# Reading a Nanobody Interface with an Actinomycete Flavoprotein

The starting design is a nanobody that sits across helices and neighbouring loops of its target, a flavoprotein from Actinomycetes. CDR1, CDR2 and a framework tryptophan meet the helices, while CDR3 reaches over to loops near the target's N-terminus.

Target sequence: MSNRPVVYLIASAAPPVRQLDEPLALLDEAGYSVCVILTPTAATWTGPARLETKTGSPVRVHPRLPDEQDPLPPADAVLAAPTTFNTFNKVAAGISDTLAASLLNEFLGADIPMVFAPCVKQNLRQHPAYQSSLNQLSRCGVKVLEPDSITSRGQDNLATFNWPAIVFALLAESNGDKSA

Starting nanobody: QVQLQESGGGLVQPGGSLRLSCAASGFTFSTSFMSWVRQAPGEGREWVSYIWAKSGVTYYADSVKGRFTIARDNVKNTLYLLMDSLKSDDTAVYYCARFYLDVVPGQRKKIKFVWGQGTQVTVSS

Folding the sequences together gives this model.
């Protein structure tokens, strides 16, 4: 169908998941075909059918049945955004209890660009598990964005993401010509 | 052949202004994401600014926000960086950059950046 690189956009249930139209448009402009994977909770906050219309690909939430064909093409890059404290720590610990977590764990062993965009408040980042998980993921070659650099919080303390910066970080991480 | 040619650098005093230009050829400029990157002596490359083609959304690093302006001219295939209130910390080689799809059989599809030769900006009192 297309020679476009495929990005898996794997999203957890944090407030920026309500803004997915923006990164979808930016990733399309950047030349990606996008496949969306949602945690179960994130799926209840979004409209999976609407996202399928925008991507032209099935949106996945649950593992496929054993006799089903995988409807998604192989990934060329992974954008885990937003990631919650829960998802971040589960992946670092090797916990694969959802499709989203399972795919993220599988991709840690693959030689493909991965960017995590955590949505984690400063107080929660003080938890020892966060720093341990950050170190573990960084050792795997994963780019973990600094939350304060990509997050704005309004008066209601709800987070929004700077999606152009996040998508750009994926482009920069996908750059195979870093020796220049 | 993709070509990016930066110009407009020079020596300027603190508080001064410069306009950098990047003449582009060999690709469809009007639909391409474009960016500026700088590299100070002994340091890594820093992404300074970028501009998305379709949406027109811009980004600026915190170190230059409010002082630098990125612009594009799709008729002339030229990217600009307007730099005001220059500081000594802005001294660097400035590169224009774009990305392209790199397809090599047997490998995953990649996106790579291509850079120009760069133009030197020196801010000195």
């Amino acid at each position: 169908m297309s020679n476009r690189p495929v990005v898996y956009l794997i999203a957890s249930a944090a407030p920026p998941v309500r803004q997915l139209d923006e990164p979808l448009a930016l990733l399309d402009e950047a030349g990606y075909s996008v496949c969306v994977i949602l945690t179960p909770t994130a799926a209840t906050w979004t409209g999976p059918a609407r996202l399928e219309t925008k991507t032209g690909s099935p949106v996945r939430v649950h593992p496929r049945l054993p006799d089903e064909q995988d409807p998604l093409p192989p990934a060329d890059a992974v954008l885990a955004a937003p990631t919650t404290f829960n998802t971040f720590n589960k992946v670092a610990a090797g916990i694969s209890d959802t499709l989203a977590a399972s795919l993220l764990n599988e991709f840690l062993g693959a030689d493909i660009p991965m960017v995590f965009a955590p949505c984690v408040k400063q107080n929660l980042r003080q938890h020892p598990a966060y720093q341990s998980s950050l170190n573990q993921l960084s050792r795997c070659g994963v780019k973990v964005l600094e939350p304060d650099s990509i997050t704005s919080r309004g008066q209601d303390n709800l987070a929004t993401f700077n999606w152009p910066a996040i998508v750009f970080a994926l482009l920069a991480e996908s750059n195979g010509d870093k020796s220049a | 052949q993709v070509q990016l040619q930066e110009s407009g650098g020079g020596l300027v005093q603190p508080g001064g202004s410069l306009r950098l230009s990047c003449a582009a050829s060999g690709f469809t400029f009007s639909t391409s994401f474009m960016s500026w990157v700088r590299q100070a002596p002994g340091e890594g490359r820093e992404w300074v600014s970028y501009i998305w083609a379709k949406s027109g959304v811009t980004y600026y690093a915190d170190s230059v926000k409010g002082r630098f302006t990125i612009a594009r001219d799709n008729v002339k295939n030229t990217l600009y960086l307007l730099m005001d209130s220059l500081k000594s910390d802005d001294t660097a080689v400035y590169y224009c950059a774009r990305f392209y799809l790199d397809v090599v059989p047997g490998q995953r599809k990649k996106i790579k950046f291509v850079w120009g030769q760069g133009t030197q900006v020196t801010v000195s009192s």

The binder's Phe33, Trp47 and Tyr50 gather around target Phe168, and its Trp52 lies against a patch that includes target Leu26, Glu29, Pro164 and Val167. In CDR3, binder Leu101, Lys109 and Ile111 surround target Pro5. Numbering runs sequentially along each chain, not by an antibody scheme.

Every structure here is computed, and each change in binding is a prediction model's scoring of the interface, not a measurement. All substitutions are in the binder, and each variant is compared with the template, the best design so far.

## 1. p.Lys109Trp

Q: Lys109 in CDR3 touches target Asn3, Pro5 and Asp76. Its side chain hydrogen-bonds to the target's Arg4 backbone, and its own backbone to Asp76. What happens with p.Lys109Trp?

A: The modelled interface deteriorates sharply, and lysine stays. The model cannot place this variant reliably, leaving no new contacts to inspect. A rigid indole may be hard to fit beside the target's N-terminal loop.

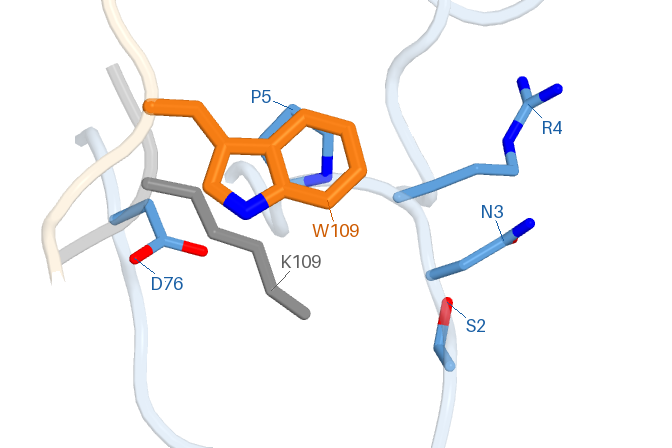
p.Lys109Trp near target Asn3, Arg4, Pro5 and Asp76, with the old side chain gray, the new one orange and target residues blue. The close-ups each come from a single predicted structure, whose polar contacts are dashed; some don't hold up in repeat predictions, and the text doesn't count them.

## 2. p.Phe33Tyr and p.Phe99Tyr

Q: Phe33 in CDR1 rests against target Phe168, and Phe99 in CDR3 against target Ala30 and Leu171. How does the design fare when p.Phe33Tyr and p.Phe99Tyr add a hydroxyl to each ring?

A: Predicted binding is weaker, so neither is kept. Tyr33 touches target Phe168 and Leu171, while Tyr99 leaves Leu171 and hydrogen-bonds to the target's Ala30 backbone. Burying hydroxyls may cost more than that bond returns, though the substitutions cannot be judged separately.

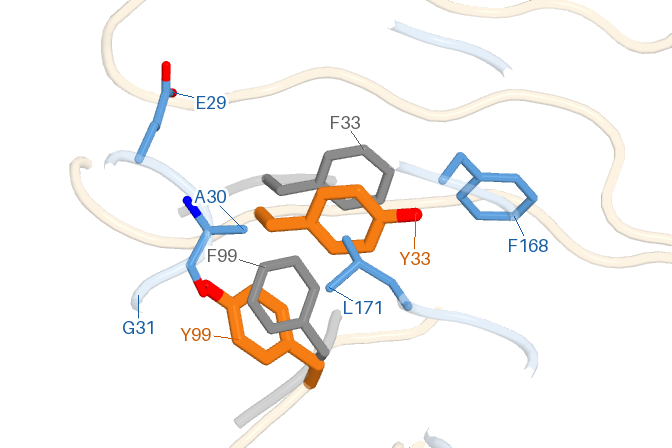
p.Phe33Tyr and p.Phe99Tyr with target Ala30, Phe168 and Leu171.

## 3. p.Val57Tyr

Q: Val57 in CDR2 contacts target Pro164. What does the larger side chain of p.Val57Tyr do?

A: The score is essentially unchanged, as is the template. Tyr57 retains target Pro164 and reaches Glu22 and Leu26, while CDR3 loses some contacts and gains others. These changes may simply offset one another.

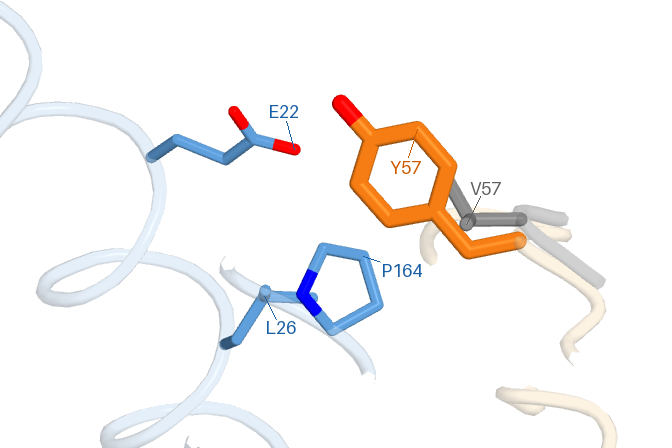
p.Val57Tyr beside target Glu22, Leu26 and Pro164.

## 4. p.Lys109Tyr

Q: Return to Lys109, lying along target Asn3, Arg4, Pro5 and Asp76. What should we expect from p.Lys109Tyr?

A: Predicted binding is about the same, and the template keeps lysine. Tyr109 leans on target Asn3 and pairs with it backbone to backbone, while binder Arg108 trades target Ile112 and Pro113 for Val6 and Pro74. A ring can apparently fit here, perhaps because the loop rearranges.

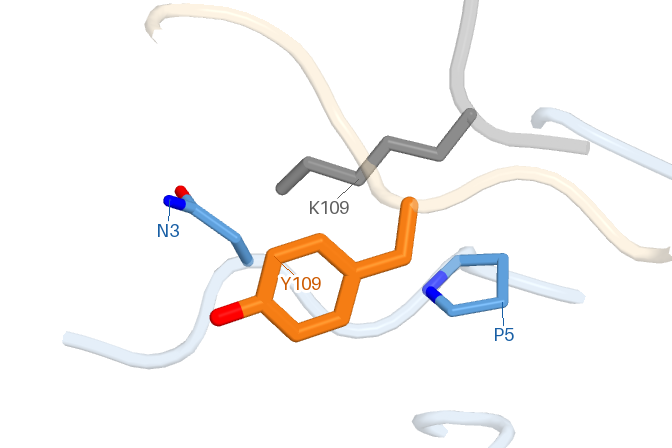
p.Lys109Tyr near target Asn3 and Pro5, with the old binder overlaid on the new pose.

## 5. p.Ile111Trp

Q: Ile111 in CDR3 nestles against target Pro5 and Tyr32. With p.Ile111Trp it remains hydrophobic but grows. What follows?

A: A large predicted loss follows, and isoleucine is retained. No dependable binding arrangement emerges. The likeliest reading is that this space accepts a branched aliphatic chain but has too little room for an indole.

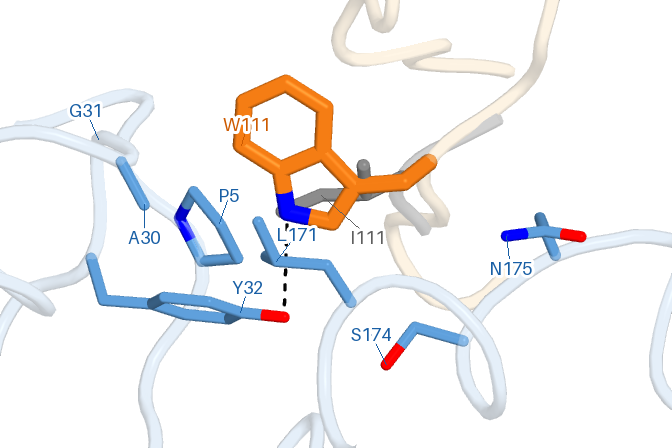
p.Ile111Trp among target Pro5, Tyr32, Leu171 and Asn175.

## 6. p.Lys109Gly

Q: Lys109 still bonds to the target's Arg4 backbone and touches Asn3, Pro5 and Asp76. What if p.Lys109Gly removes the side chain?

A: The modelled interface improves, and this variant becomes the template. Gly109 pairs its backbone with that of target Asn3. Binder Arg108 now touches target Val6, hydrogen-bonds to the Pro74 backbone and forms a salt bridge with Asp76. Tyrosine gives similar contacts without gaining the salt bridge, so glycine's flexibility may help by letting its neighbour settle.

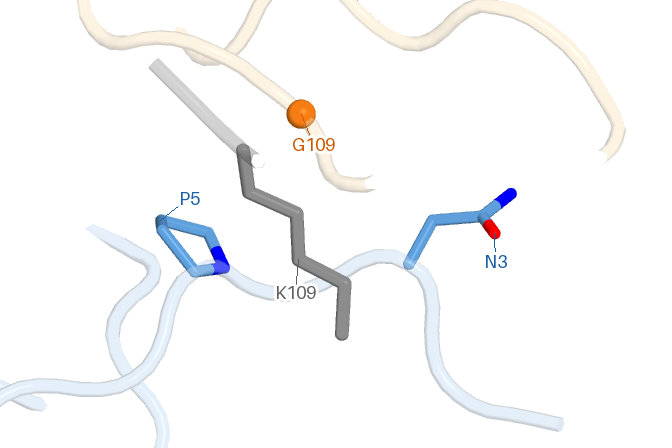
p.Lys109Gly near target Asn3 and Pro5, with the old binder superposed on the new pose.

## 7. p.Gly109Arg

Q: Gly109 holds target Asn3 through the backbone. How does p.Gly109Arg, bringing a long cationic side chain, compare?

A: It is far inferior by the score, so glycine remains. The predicted placement is too uncertain for contacts to explain the result. Arginine may disturb the loop's fit, but size alone is an incomplete explanation, since tyrosine performs like lysine here.

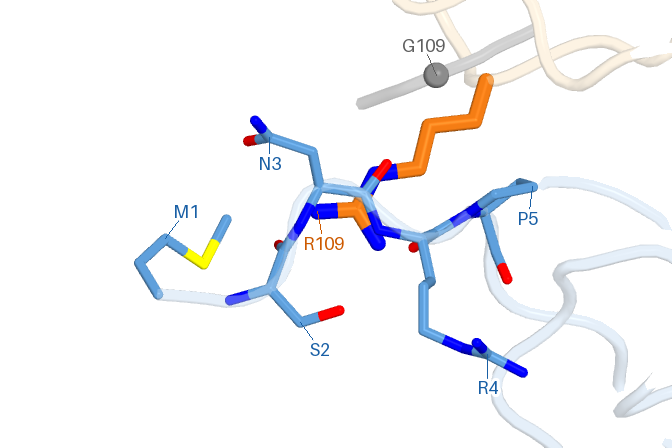
p.Gly109Arg laid onto the earlier design's pose, beside target Met1 through Pro5.

## 8. p.Thr31Arg and p.Gln107Asn

Q: Thr31 in CDR1 has no consistent target contact, and Gln107 in CDR3 only grazes target Asn3. What comes of p.Thr31Arg with p.Gln107Asn?

A: The pair brings a predicted loss and is dropped. Arg31 brushes target Glu29, Asn107 finds no regular partner, and the nanobody shifts. Binder Arg108 loses target Val6 and its bond to the Pro74 backbone, which may account for the decline. Either substitution could be responsible.

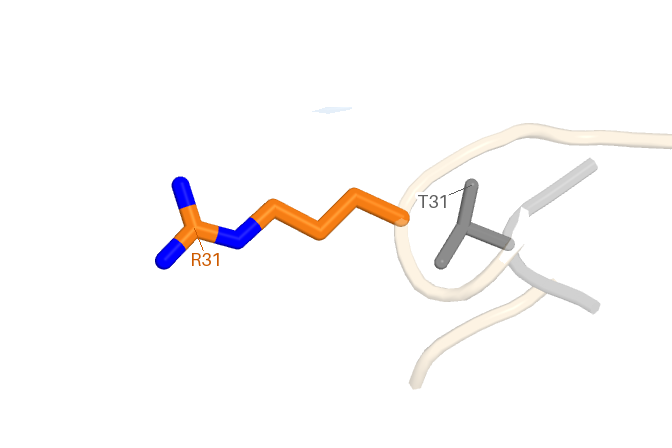
p.Thr31Arg, with no target residue near enough to draw.

## 9. p.Tyr50Leu and p.Arg108Gln

Q: Tyr50 in CDR2 lies against target Phe168. Arg108 touches target Pro5 and Val6, bonds to Pro74 and pairs with the charge of Asp76. Where do p.Tyr50Leu and p.Arg108Gln lead?

A: The modelled interface deteriorates, and the template stands. In a shifted pose, Leu50 still meets target Phe168, although binder Phe33 no longer does. Gln108 bonds to the target's Arg4 backbone and touches Asp76, but a neutral amide cannot form a salt bridge. The missing charge, the missing ring or both could matter.

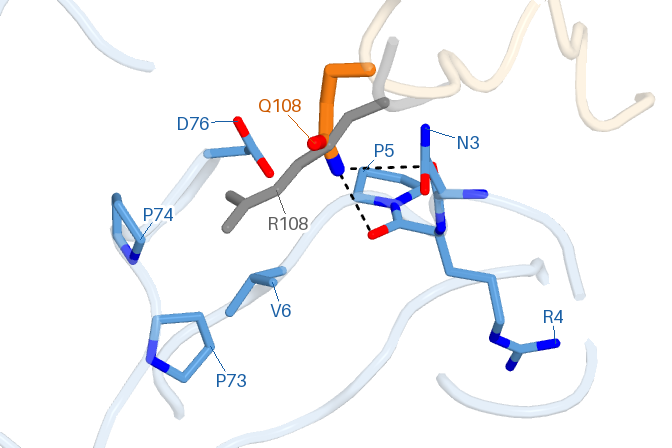
p.Arg108Gln with target Arg4, Val6, Pro74 and Asp76.

## 10. p.Phe99Gln

Q: Phe99 makes nonpolar contact with target Ala30 and Leu171. What is the effect of a flexible amide, through p.Phe99Gln?

A: Predicted binding is stronger, giving a new template. Gln99 hydrogen-bonds to the backbone of target Ala30, at a helix end, where carbonyls are often available. Tyr99 also bonds there in variant 2, so glutamine's advantage may be doing so without a bulky ring, though that variant's second substitution clouds the comparison.

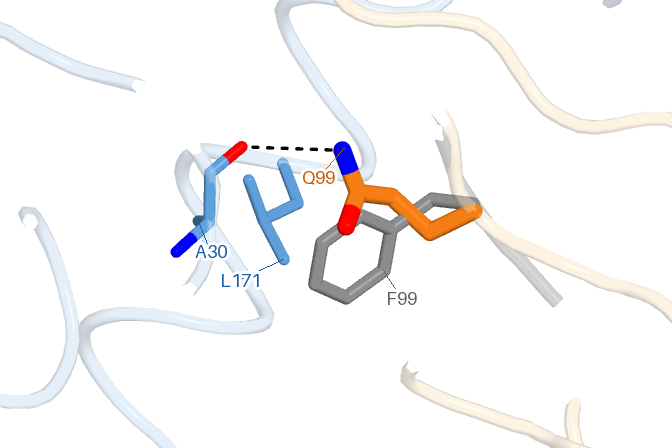
p.Phe99Gln beside target Ala30 and Leu171.

## 11. p.Ser55Tyr

Q: Ser55 in CDR2 makes only glancing contact with target Leu26 and Glu29. How does p.Ser55Tyr fare?

A: Predicted binding is much weaker, and serine stays. Tyr55 lies against target Ala25 and Glu29, while binder Ile111 exchanges some partners. These contacts do not explain so large a loss.

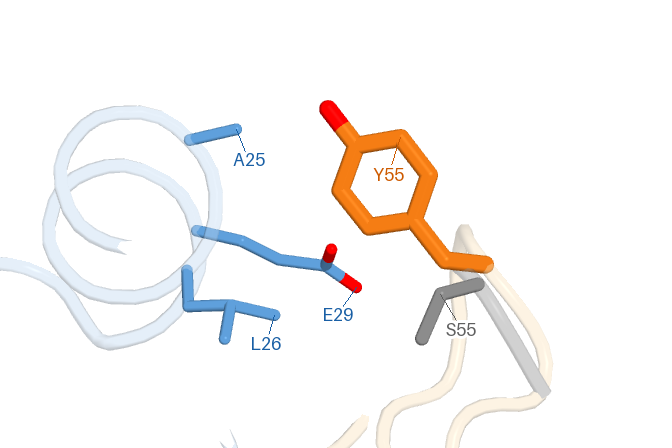
p.Ser55Tyr with target Ala25, Leu26 and Glu29.

## 12. p.Phe33Asn and p.Val57Ala

Q: Phe33 meets target Phe168, and Val57 meets target Pro164. What happens when p.Phe33Asn and p.Val57Ala shrink both?

A: The result is a large predicted gain, and both enter the template. Asn33 hydrogen-bonds to the target's Glu29 backbone, while Ala57 just skims target Leu26 and Pro164. The pose shifts: binder Trp47 reaches target Ala172, binder Tyr50 reaches target Leu171, and binder Trp52 bonds to the target's Leu26 backbone, although some other CDR2 hydrogen bonds disappear. Smaller side chains may let the nanobody reseat itself, but the credit belongs to the pair.

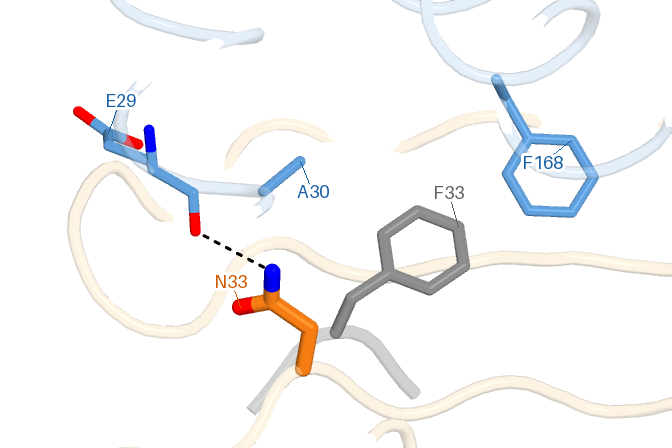
p.Phe33Asn near target Glu29, Ala30 and Phe168.

## 13. p.Ser55Tyr

Q: In this template, Ser55 hydrogen-bonds to target Glu29 through both backbone and side chain. What does p.Ser55Tyr do here?

A: The modelled interface holds level, and the substitution is not adopted. Tyr55 keeps the backbone bond and spreads over target Glu22, Ala25 and Leu26, while the backbones of binder Ala53 and Lys54 gain bonds to target Glu29. The contrast with variant 11 suggests that the shifted pose accommodates the ring more easily.

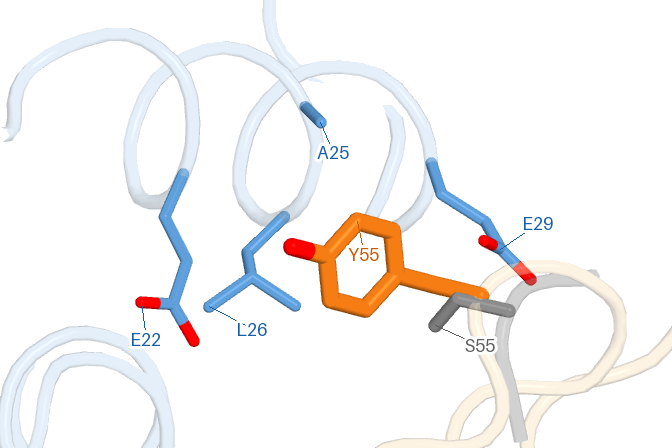
p.Ser55Tyr with target Glu22, Ala25, Leu26 and Glu29.

## 14. p.Thr58Met and p.Arg108Ile

Q: Thr58 in CDR2 scarcely reaches target Pro164, while Arg108 engages target Val6, Pro74 and Asp76. What do p.Thr58Met and p.Arg108Ile change?

A: Predicted binding hardly moves, and neither is carried forward. Met58 remains at the fringe, and Ile108 rests on target Pro5 without arginine's polar bonds. Nonpolar contact may compensate, so the salt bridge seems dispensable in this setting.

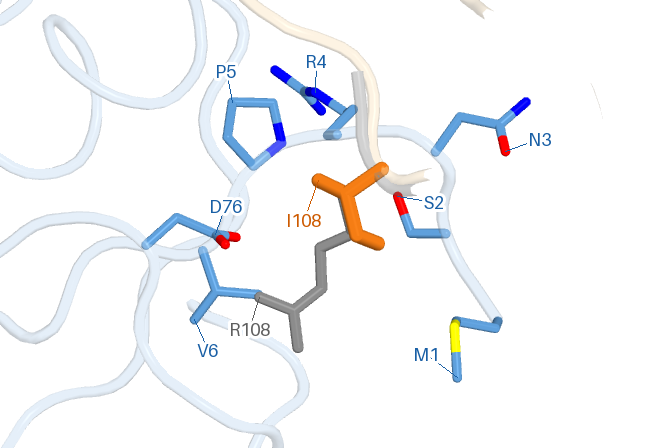
p.Arg108Ile near target Pro5, Val6 and Asp76.

## 15. p.Thr58Asp and p.Tyr59Trp

Q: Thr58 lightly brushes target Pro164, and its CDR2 neighbour Tyr59 covers target Ala165 and Phe168. What of p.Thr58Asp with p.Tyr59Trp?

A: By the score it is roughly a tie, leaving the template as it is. Trp59 covers the same target residues, and Asp58 stays peripheral. Either ring seems able to serve this helical surface.

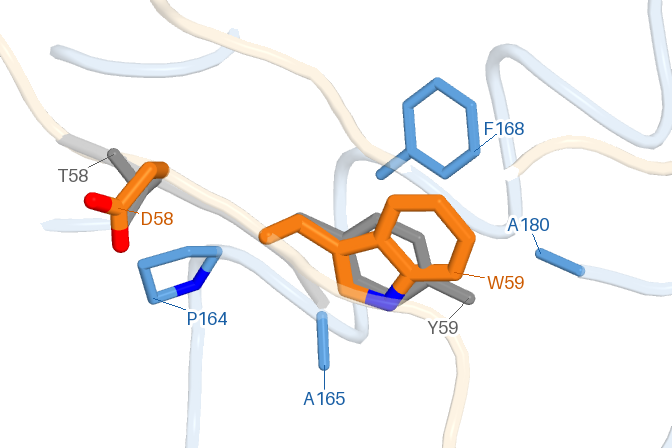
p.Thr58Asp and p.Tyr59Trp beside target Pro164, Ala165 and Phe168.

## 16. p.Ile111Leu and p.Lys112Glu

Q: Ile111 contacts target Pro5, Gly31, Tyr32 and Leu171, and its backbone bonds to target Asn175, which binder Lys112 only grazes. How do p.Ile111Leu and the charge reversal p.Lys112Glu compare with the template?

A: There is no clear predicted gain or loss, and neither is kept. Leu111 swaps target Leu171 for Ala30 and preserves the rest, while Glu112 faintly contacts target Asn175 and Lys178. Leucine probably fills much the same space, and the charge may lie too far out to matter.

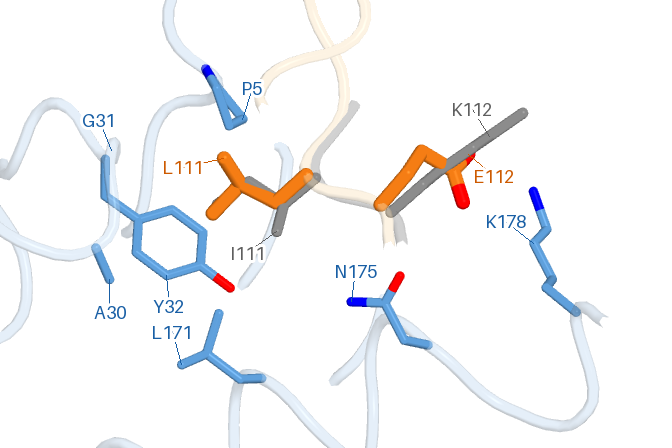
p.Ile111Leu and p.Lys112Glu with target Pro5, Tyr32, Asn175 and Lys178.

## What the target asks of a binder

The best design overall is variant 12, carrying p.Phe33Asn, p.Val57Ala, p.Phe99Gln and p.Lys109Gly. It is far superior to the start by the score, and its interface is predicted with confidence.

Final nanobody: QVQLQESGGGLVQPGGSLRLSCAASGFTFSTSNMSWVRQAPGEGREWVSYIWAKSGATYYADSVKGRFTIARDNVKNTLYLLMDSLKSDDTAVYYCARQYLDVVPGQRGKIKFVWGQGTQVTVSS

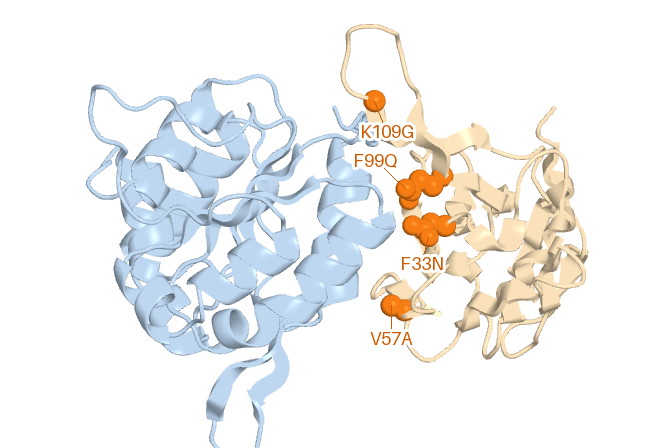
The final complex, with the target pale blue, the binder pale orange and side chains that differ from the start as orange spheres.

The predictions favor an aromatic face: binder Trp47, Tyr50 and a ring at 59 around target Phe168, with binder Trp52 against target Leu26, Pro164 and Val167. Beside it, they favor amides at binder positions 33 and 99, bonding to the target's Glu29 and Ala30 backbone. The evidence for Asn33 comes only in partnership with a small Ala57.

Along CDR3, they favor glycine at 109, pairing with the backbone of target Asn3, and a medium-sized aliphatic residue at 111 against target Pro5 and Tyr32. Binder Arg108 suits target Asp76, although a variant with isoleucine there does about as well. Binder positions 58 and 112 appear tolerant.

The predictions argue against tryptophan at binder positions 109 or 111, arginine at 109, and paired tyrosines at 33 and 99. They also disfavor binder Arg31 with Asn107, and Leu50 with Gln108. At binder position 55 they make serine the safer choice, since tyrosine is neutral in one setting and very costly in another.